Scientist: An exposed isoleucine on a helix marks this site on Cgi121, an EKC/KEOPS complex subunit from Schizosaccharomyces pombe.

The target sequence is: MILPLFPETQVHVFVYENVSNCAAIHEQLISQNPIYDYAFLDAATILYKKQVYSAIIRALEDRRDEQMKTKTIHSEVILSLSPKTEISSAFRQFSMTKKSKNIVVVKIDSKLTEEEEFERLDKLVEGNRVEFSDEELQKLIDFKVLKKNYKLDPSTLENPLASILSSIALRGYS

The starting nanobody is: QVQLVESGGGLVQAGGSLRLSCAASGRTFSDYTMAWFRRAPGKEREFVAAITWSGDSTFYTDSVKGRFTISRDHAKNTVSLQMNSLRPEDTAVYYCAAESYDFGTLSEYDYWGQGTRVTVSA

The two are predicted to dock like this:
């Protein structure tokens, strides 16, 4: 997919459920295996497609404006999900861990079609691919985690999307 | 200033043991992933072992599994690598490294030590 503001940047997003090898993926990330150059998110933290796209857009804007806080665009996406600027907190809250069961995987600057990228990723992830849709994400979310990550209160429970997107957009203005 | 300083390298006979230590100064790394890398003569630097800050999970490259053990002491701000059953192919300069990104993307180790030489003779 290509975002209108970033016409030369191809982005792919994949969702996997029932992933059995998050610990093995984590090992490859720690050992810097370049085949694993993705952003791996815990799906328990993601309720909406727009949540992910807003973080991607914020990361790409910060790259364009030379305002990135992290070393790579994929790490910047993880930071951009957070309402705060603290890098370690964002990773703690949103990243896949060895205990994650469902994941969202983001590829930015892809030179491949969605199907070609999927074929590569599917060799790395032991799980079942599901559609990247609000319907599938809602089955995988942990609302207790979501409320904690974005400090949602009863007044925002009817429309948590607007509060979440505001938190992403307003990060760094407080 | 932040520094990582390795120690414990030396000459050892094949089958022997060494314990490497990495001390951090200038800040604590209690919320960082700590790793050991090595560079053999004429080769690129390669990953050896890592220990995460969260739960002290450990990871090893296949060639050292069962022989090497990584551990950390949060109170002393140190990480150690116990190397047993050493082989000549373990001969390398060993580097300690640290990074604040524990999960989710390829690690980018921001802090590196100067290295300590390990030589394993046949």
């Amino acid at each position: 997919m290509i975002l209108p503001l970033f016409p030369e940047t191809q982005v792919h997003v994949f969702v996997y459920e029932n992933v059995s090898n998050c610990a093995a993926i984590h090992e490859q990330l720690i050992s810097q295996n370049p085949i694993y150059d993705y952003a791996f998110l815990d799906a328990a933290t993601i309720l909406y497609k727009k949540q992910v796209y807003s973080a991607i857009i914020r990361a790409l804007e910060d790259r364009r404006d030379e305002q990135m806080k992290t070393k790579t665009i994929h790490s910047e996406v993880i930071l951009s999900l957070s309402p705060k600027t603290e890098i370690s907190s964002a990773f703690r809250q949103f990243s896949m861990t060895k205990k994650s069961k469902n994941i969202v995987v983001v590829k930015i600057d892809s030179k491949l079609t969605e199907e070609e990228e999927f074929e590569r990723l599917d060799k790395l992830v032991e799980g079942n691919r599901v559609e990247f849709s609000d319907e599938e994400l809602q089955k995988l979310i942990d609302f207790k985690v979501l409320k904690k990550n974005y400090k949602l209160d009863p007044s925002t429970l009817e429309n948590p999307l607007a509060s979440i997107l505001s938190s992403i957009a307003l990060r760094g203005y407080s | 200033q932040v520094q990582l300083v390795e120690s414990g390298g030396g000459l050892v006979q094949a089958g022997g043991s060494l314990r490497l230590s990495c001390a951090a100064s200038g800040r604590t790394f209690s919320d960082y992933t700590m790793a050991w890398f090595r560079r053999a003569p004429g080769k690129e630097r390669e990953f050896v072992a890592a220990i995460t800050w969260s739960g002290d999970s450990t990871f090893y490259t296949d060639s050292v599994k069962g022989r090497f053990t990584i551990s950390r002491d949060h109170a002393k701000n140190t990480v150690s690598l116990q190397m047993n059953s050493l082989r000549p192919e373990d001969t390398a300069v060993y580097y300690c490294a640290a990074e604040s990104y524990d999960f989710g993307t390829l690690s980018e180790y921001d802090y590196w030590g100067q290295g300590t030489r390990v030589t394993v003779s046949a």

Colleague: That is target Ile30, touched by the binder's framework, CDR2 and CDR3. Numbering is sequential along each chain, not by an antibody scheme. All structures and binding effects here are computed, not measured.

Scientist: Each variant mutates the parent sequence, meaning the best binder so far. What comes of p.Ser100Thr with p.Leu106Pro, both in CDR3?

Colleague: The modelled interaction gets weaker. Proline keeps leucine's contacts with target Leu29, Tyr36 and Asp37 but misses Gln32, while position 100 only grazes target Ser88 either way. Packing against target Lys98 and Ile78 also goes. Neither mutation can be blamed alone.

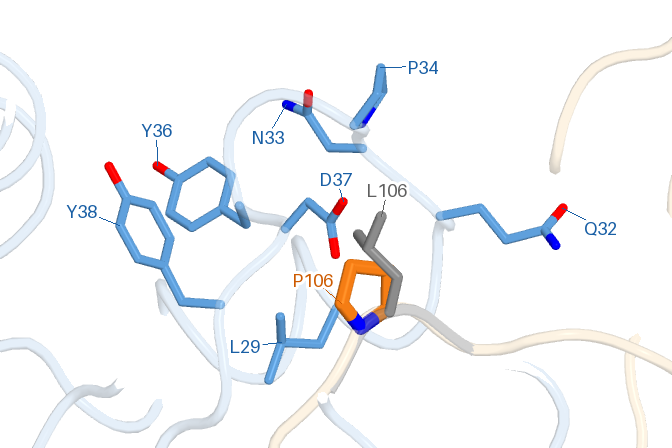
Binder p.Leu106Pro is shown near target Leu29, Gln32, Tyr36 and Asp37, with the old side chain gray, the new orange and the target blue. Here and below, any dashes link polar atoms that lie close in one sampled model; some don't hold up in repeat predictions, and the text doesn't count them.

Scientist: And p.Leu106Pro with p.Ser107Gly?

Colleague: That scores far below the parent sequence, with no reliable placement on the target. Binder Ser107 originally makes backbone hydrogen bonds to target Leu29 and Gln32 and touches Ile30. Flexible glycine beside proline may unsettle that geometry.

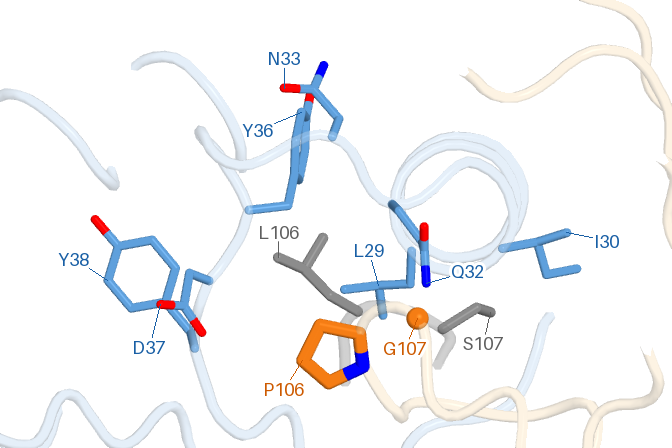
Mutations p.Leu106Pro and p.Ser107Gly appear beside target Leu29, Ile30 and Gln32.

Scientist: What about p.Ser54Glu and p.Ser57Asp in CDR2, with p.Glu99Ala in CDR3?

Colleague: The modelled interaction gets stronger, making this the parent sequence. Binder position 54, previously without a steady partner, forms a salt bridge with target Arg92. Position 57 trades a hydrogen bond to target Lys98 for a salt bridge. Matching these positive charges plausibly helps, though position 99 could contribute despite lacking steady contact.

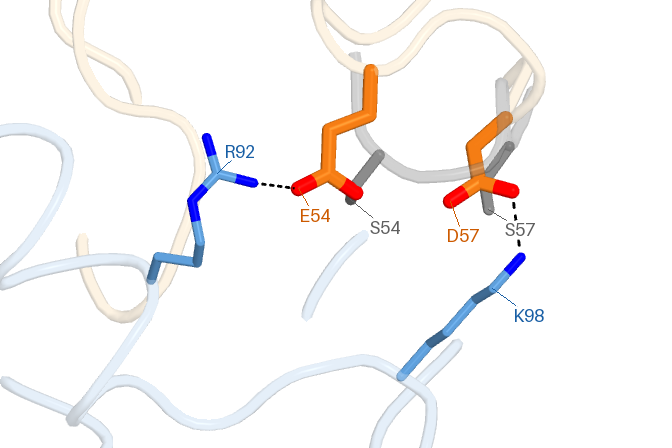
Mutations p.Ser57Asp and p.Ser54Glu are drawn with target Arg92 and Lys98.

Scientist: How do p.Phe59Arg, p.Leu106Gln and p.Glu108Asp fare?

Colleague: They score far below the parent sequence, and the complex becomes uncertain. Binder Phe59 in CDR2 normally covers target His26, Glu27 and Ile30, so making both it and binder Leu106 polar probably sacrifices hydrophobic packing. The shorter aspartate might also miss glutamate's hydrogen bond to target Ser75.

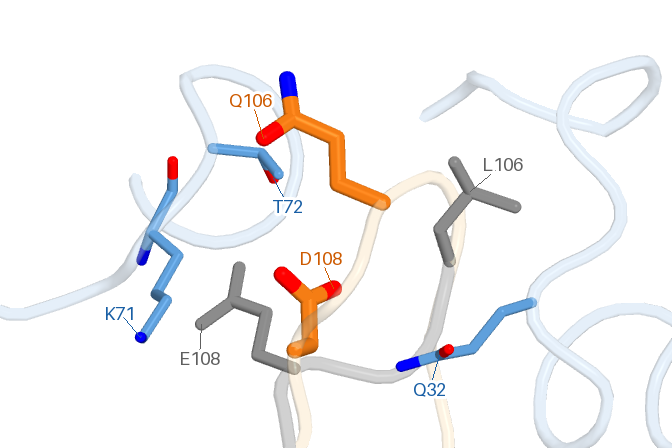
Mutations p.Leu106Gln and p.Glu108Asp appear near target Gln32, Lys71 and Thr72, with the old binder overlaid on the new pose.

Scientist: Suppose the reversions p.Asp57Ser and p.Ala99Glu accompany p.Leu106Pro?

Colleague: The modelled interaction gets much weaker. The salt bridge and packing with target Lys98 give way to a hydrogen bond, and proline again misses target Gln32. Binder Glu99 has no steady partner, and the individual effects remain unresolved.

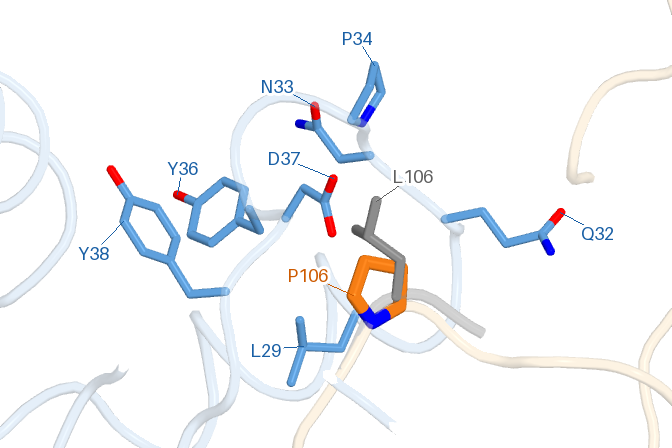
Mutation p.Leu106Pro is shown among target Leu29, Gln32, Tyr36 and Asp37.

Scientist: What happens with p.Arg27Phe in CDR1, plus p.Ser100Pro, p.Leu106Pro and p.Ser107Thr?

Colleague: This variant scores above the parent sequence and replaces it. Binder Pro100 gains packing against target Ile87, binder Thr107 keeps serine's backbone bonds, and binder Phe27, like arginine, makes no steady contact. Binder Thr33 and Ala50 pick up target Ile30. Proline at 106 still misses target Gln32, so that loss seems tolerable in this combination.

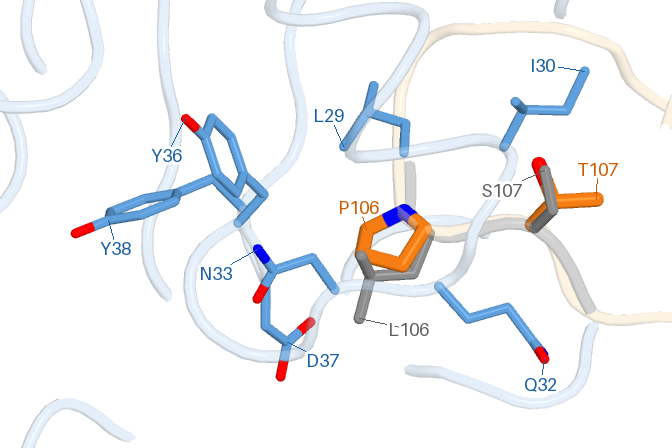
Mutations p.Leu106Pro and p.Ser107Thr sit beside target Leu29, Ile30, Gln32 and Tyr36.

Scientist: And p.Asp57Tyr, p.Phe59His and p.Gly104Ile?

Colleague: Together they score far below the parent sequence, without a trustworthy bound structure. Tyrosine removes the charge facing target Lys98, and histidine offers target Ile30 a more polar ring. Binder Gly104 bonds backbone to backbone with target Phe40, a close approach that isoleucine could obstruct.

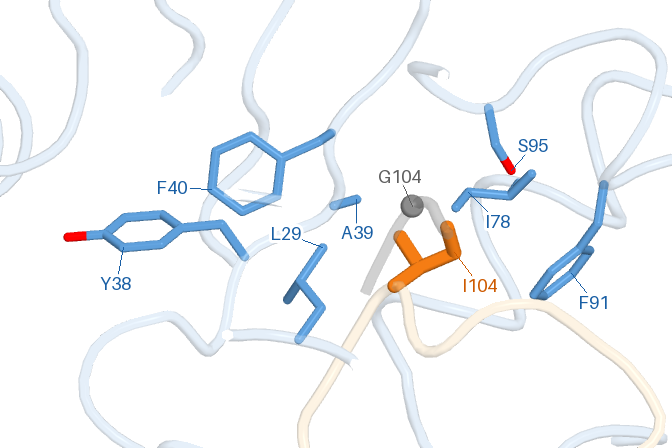
Mutation p.Gly104Ile is drawn with target Ala39, Phe40, Ile78 and Phe91.

Scientist: What does p.Thr33Pro in CDR1 do alongside p.Pro100Ser?

Colleague: The modelled interaction becomes much weaker. Packing fades to a light touch at both spots, position 33 on target Ile30 and position 100 on target Ile87. Proline might also distort CDR1.

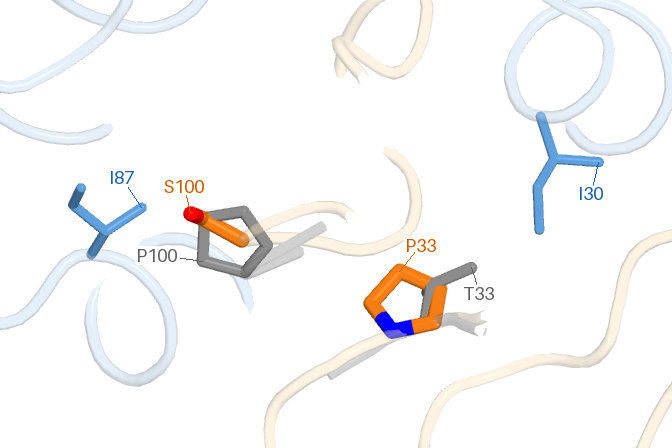
Mutations p.Pro100Ser and p.Thr33Pro appear with target Ile30 and Ile87.

Scientist: How about p.Phe103Trp with p.Thr107Val in CDR3?

Colleague: It scores about level, so the parent sequence stays. Tryptophan keeps phenylalanine's contacts with target His26, Leu29, Met96, Thr97 and Lys98, adding Cys22 and a hydrogen bond to His26. Valine and binder Phe47 reach target Ile30, but binder Thr33 and Ala50 lose it, perhaps offsetting the gains.

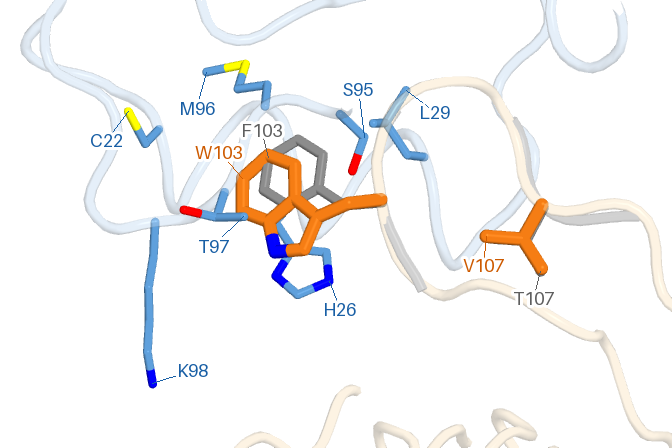
Mutations p.Phe103Trp and p.Thr107Val are shown with target Cys22, His26, Leu29 and Met96.

Scientist: And p.Thr107Val paired with p.Pro100Ser?

Colleague: The modelled interaction gets slightly stronger, and both mutations enter the parent sequence. Valine swaps threonine's hydroxyl for a methyl, keeps the backbone bonds and rests against target Leu29 and Ile30. That hydrophobic fit may outweigh serine's looser contact with target Ile87. It also makes p.Thr33Pro the likelier cause of the earlier drop.

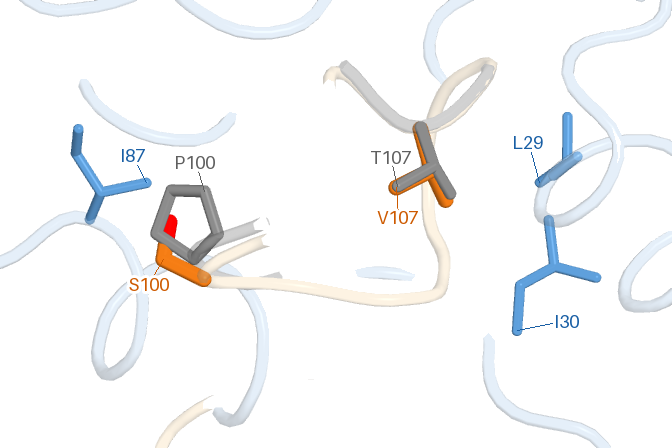
Mutations p.Thr107Val and p.Pro100Ser appear beside target Leu29, Ile30 and Ile87.

Scientist: What follows from p.Val107Thr with p.Tyr109Ser?

Colleague: The variant scores far below the parent sequence and has no dependable pose. Binder Tyr109 in CDR3 normally hydrogen-bonds to the backbone of target Ile30 and lies against Gln32. Serine is probably too short for that, and is the main suspect because threonine at 107 is tolerated in an earlier parent sequence.

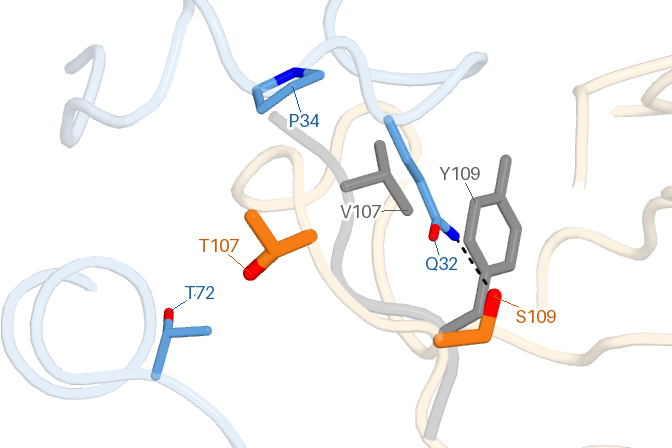
Mutations p.Val107Thr and p.Tyr109Ser are drawn near target Gln32, Pro34 and Thr72, with the old binder overlaid on the new pose.

Scientist: Where do p.Thr33Ser, p.Trp53Tyr and p.Phe103Met land?

Colleague: The modelled interaction is essentially unchanged, and none is kept. Serine loses target Ile30, and methionine trades phenylalanine's broad contacts for target Ser95. Tyrosine in CDR2 keeps the packing against target Arg92 and adds a hydrogen bond, which may compensate.

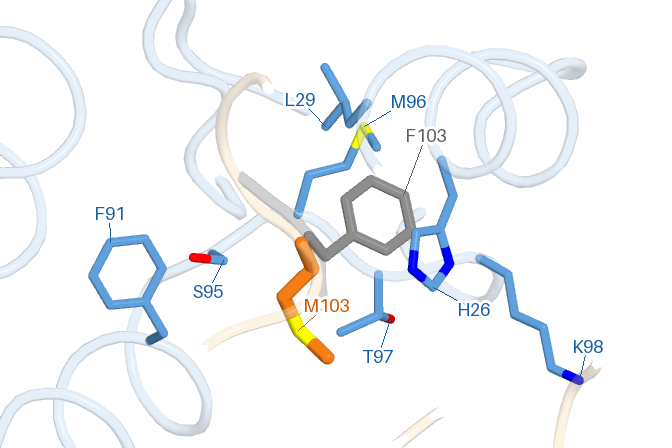
Mutation p.Phe103Met is shown among target His26, Leu29, Ser95 and Met96.

Scientist: What about p.Ala50Ile in CDR2 with p.Tyr109Phe?

Colleague: A much weaker modelled interaction results. Phenylalanine still touches target Gln32 and gains a backbone bond to Lys71, but without the hydroxyl it loses the bond to Ile30. Isoleucine keeps alanine's contact with target Ile30, yet binder Phe47 loses target Ile30 and Ser31, and binder Phe59 loses target His26. Crowding, the missing hydroxyl or both could be responsible.

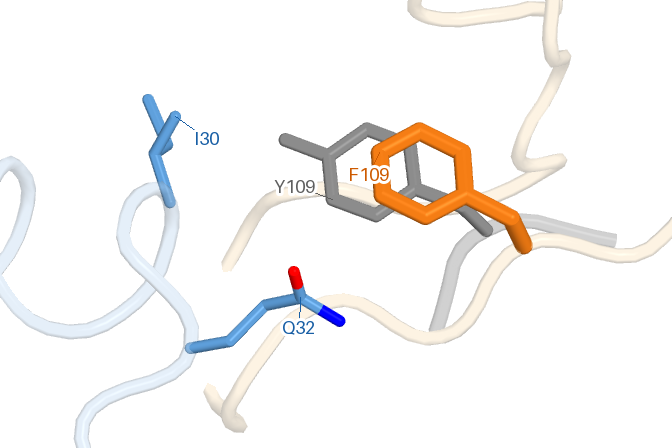
Mutation p.Tyr109Phe appears next to target Ile30 and Gln32.

Scientist: And p.Tyr101Trp alone, in CDR3?

Colleague: It scores on a par with the parent sequence and is not retained. The larger ring keeps target Phe91 and adds Ile87. Other contacts shift, including loss of the salt bridge from binder Asp31 to target Arg92, so the changes may cancel.

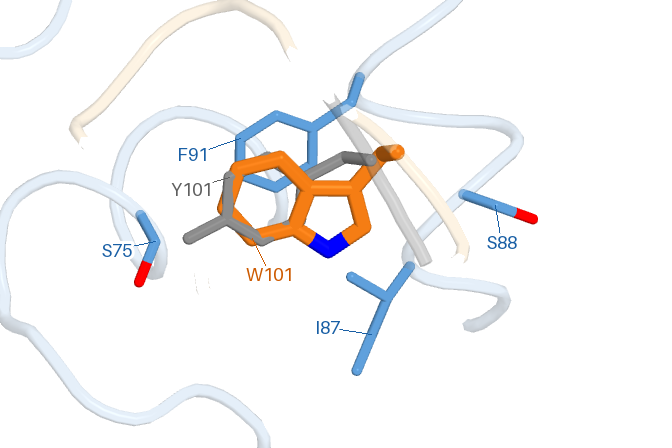
Mutation p.Tyr101Trp is drawn with target Ser75, Ile87, Ser88 and Phe91.

Scientist: How does p.Ser30Glu in CDR1 fare with p.Phe103Met?

Colleague: It scores slightly below the parent sequence. Serine brushes target Arg92, whereas glutamate finds no steady partner. Methionine again contacts only target Ser95, and the reduced packing may explain the small decline.

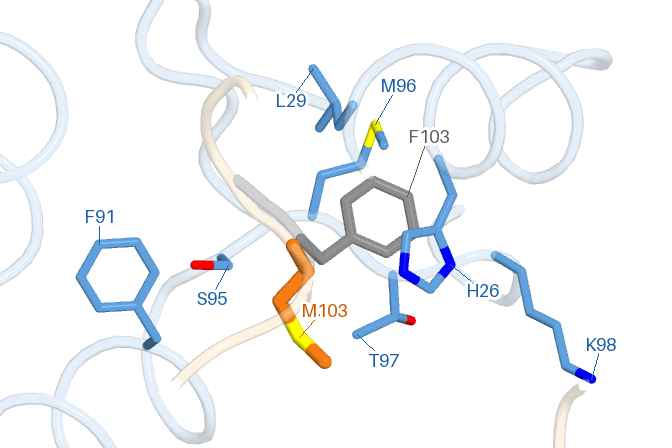
Mutation p.Phe103Met sits near target His26, Ser95, Met96 and Lys98.

Scientist: Which design is best overall?

Colleague: The one carrying p.Arg27Phe, p.Ser54Glu, p.Ser57Asp, p.Glu99Ala, p.Leu106Pro and p.Ser107Val. It scores far above the start, with a confidently predicted interface.

Its sequence is: QVQLVESGGGLVQAGGSLRLSCAASGFTFSDYTMAWFRRAPGKEREFVAAITWEGDDTFYTDSVKGRFTISRDHAKNTVSLQMNSLRPEDTAVYYCAAASYDFGTPVEYDYWGQGTRVTVSA

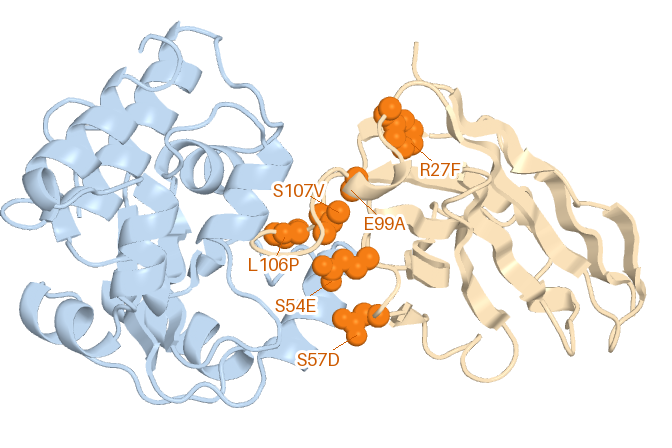
The whole final complex shows the target in pale blue and the binder in pale orange, with side chains that differ from the start as orange spheres.

Scientist: So what does this target want from a binder?

Colleague: The predictions favor close packing around target Ile30, supplied by binder Thr33, Phe47, Ala50, Phe59 and Val107, with Tyr109 adding a hydrogen bond. They also favor a CDR3 whose backbone bonds to the target at Gly104 and Val107. Aromatics suit binder positions 53, 101 and 103, though tryptophan at the latter two brings no evident gain.

Acidic partners suit the target's basic residues: binder Asp57 meets target Lys98, and binder Asp110 meets target Lys71. Target Arg92 pairs with binder Asp31 in the final model, rather than Glu54.

Mostly on the evidence of combined mutations, the predictions argue against polar replacements at binder positions 59 and 106, bulk at 50 or 104, proline at 33, glycine at 107 and loss of tyrosine at 109. Proline at 106 appears in both higher- and lower-scoring variants, so it needs judging alongside its accompanying mutations.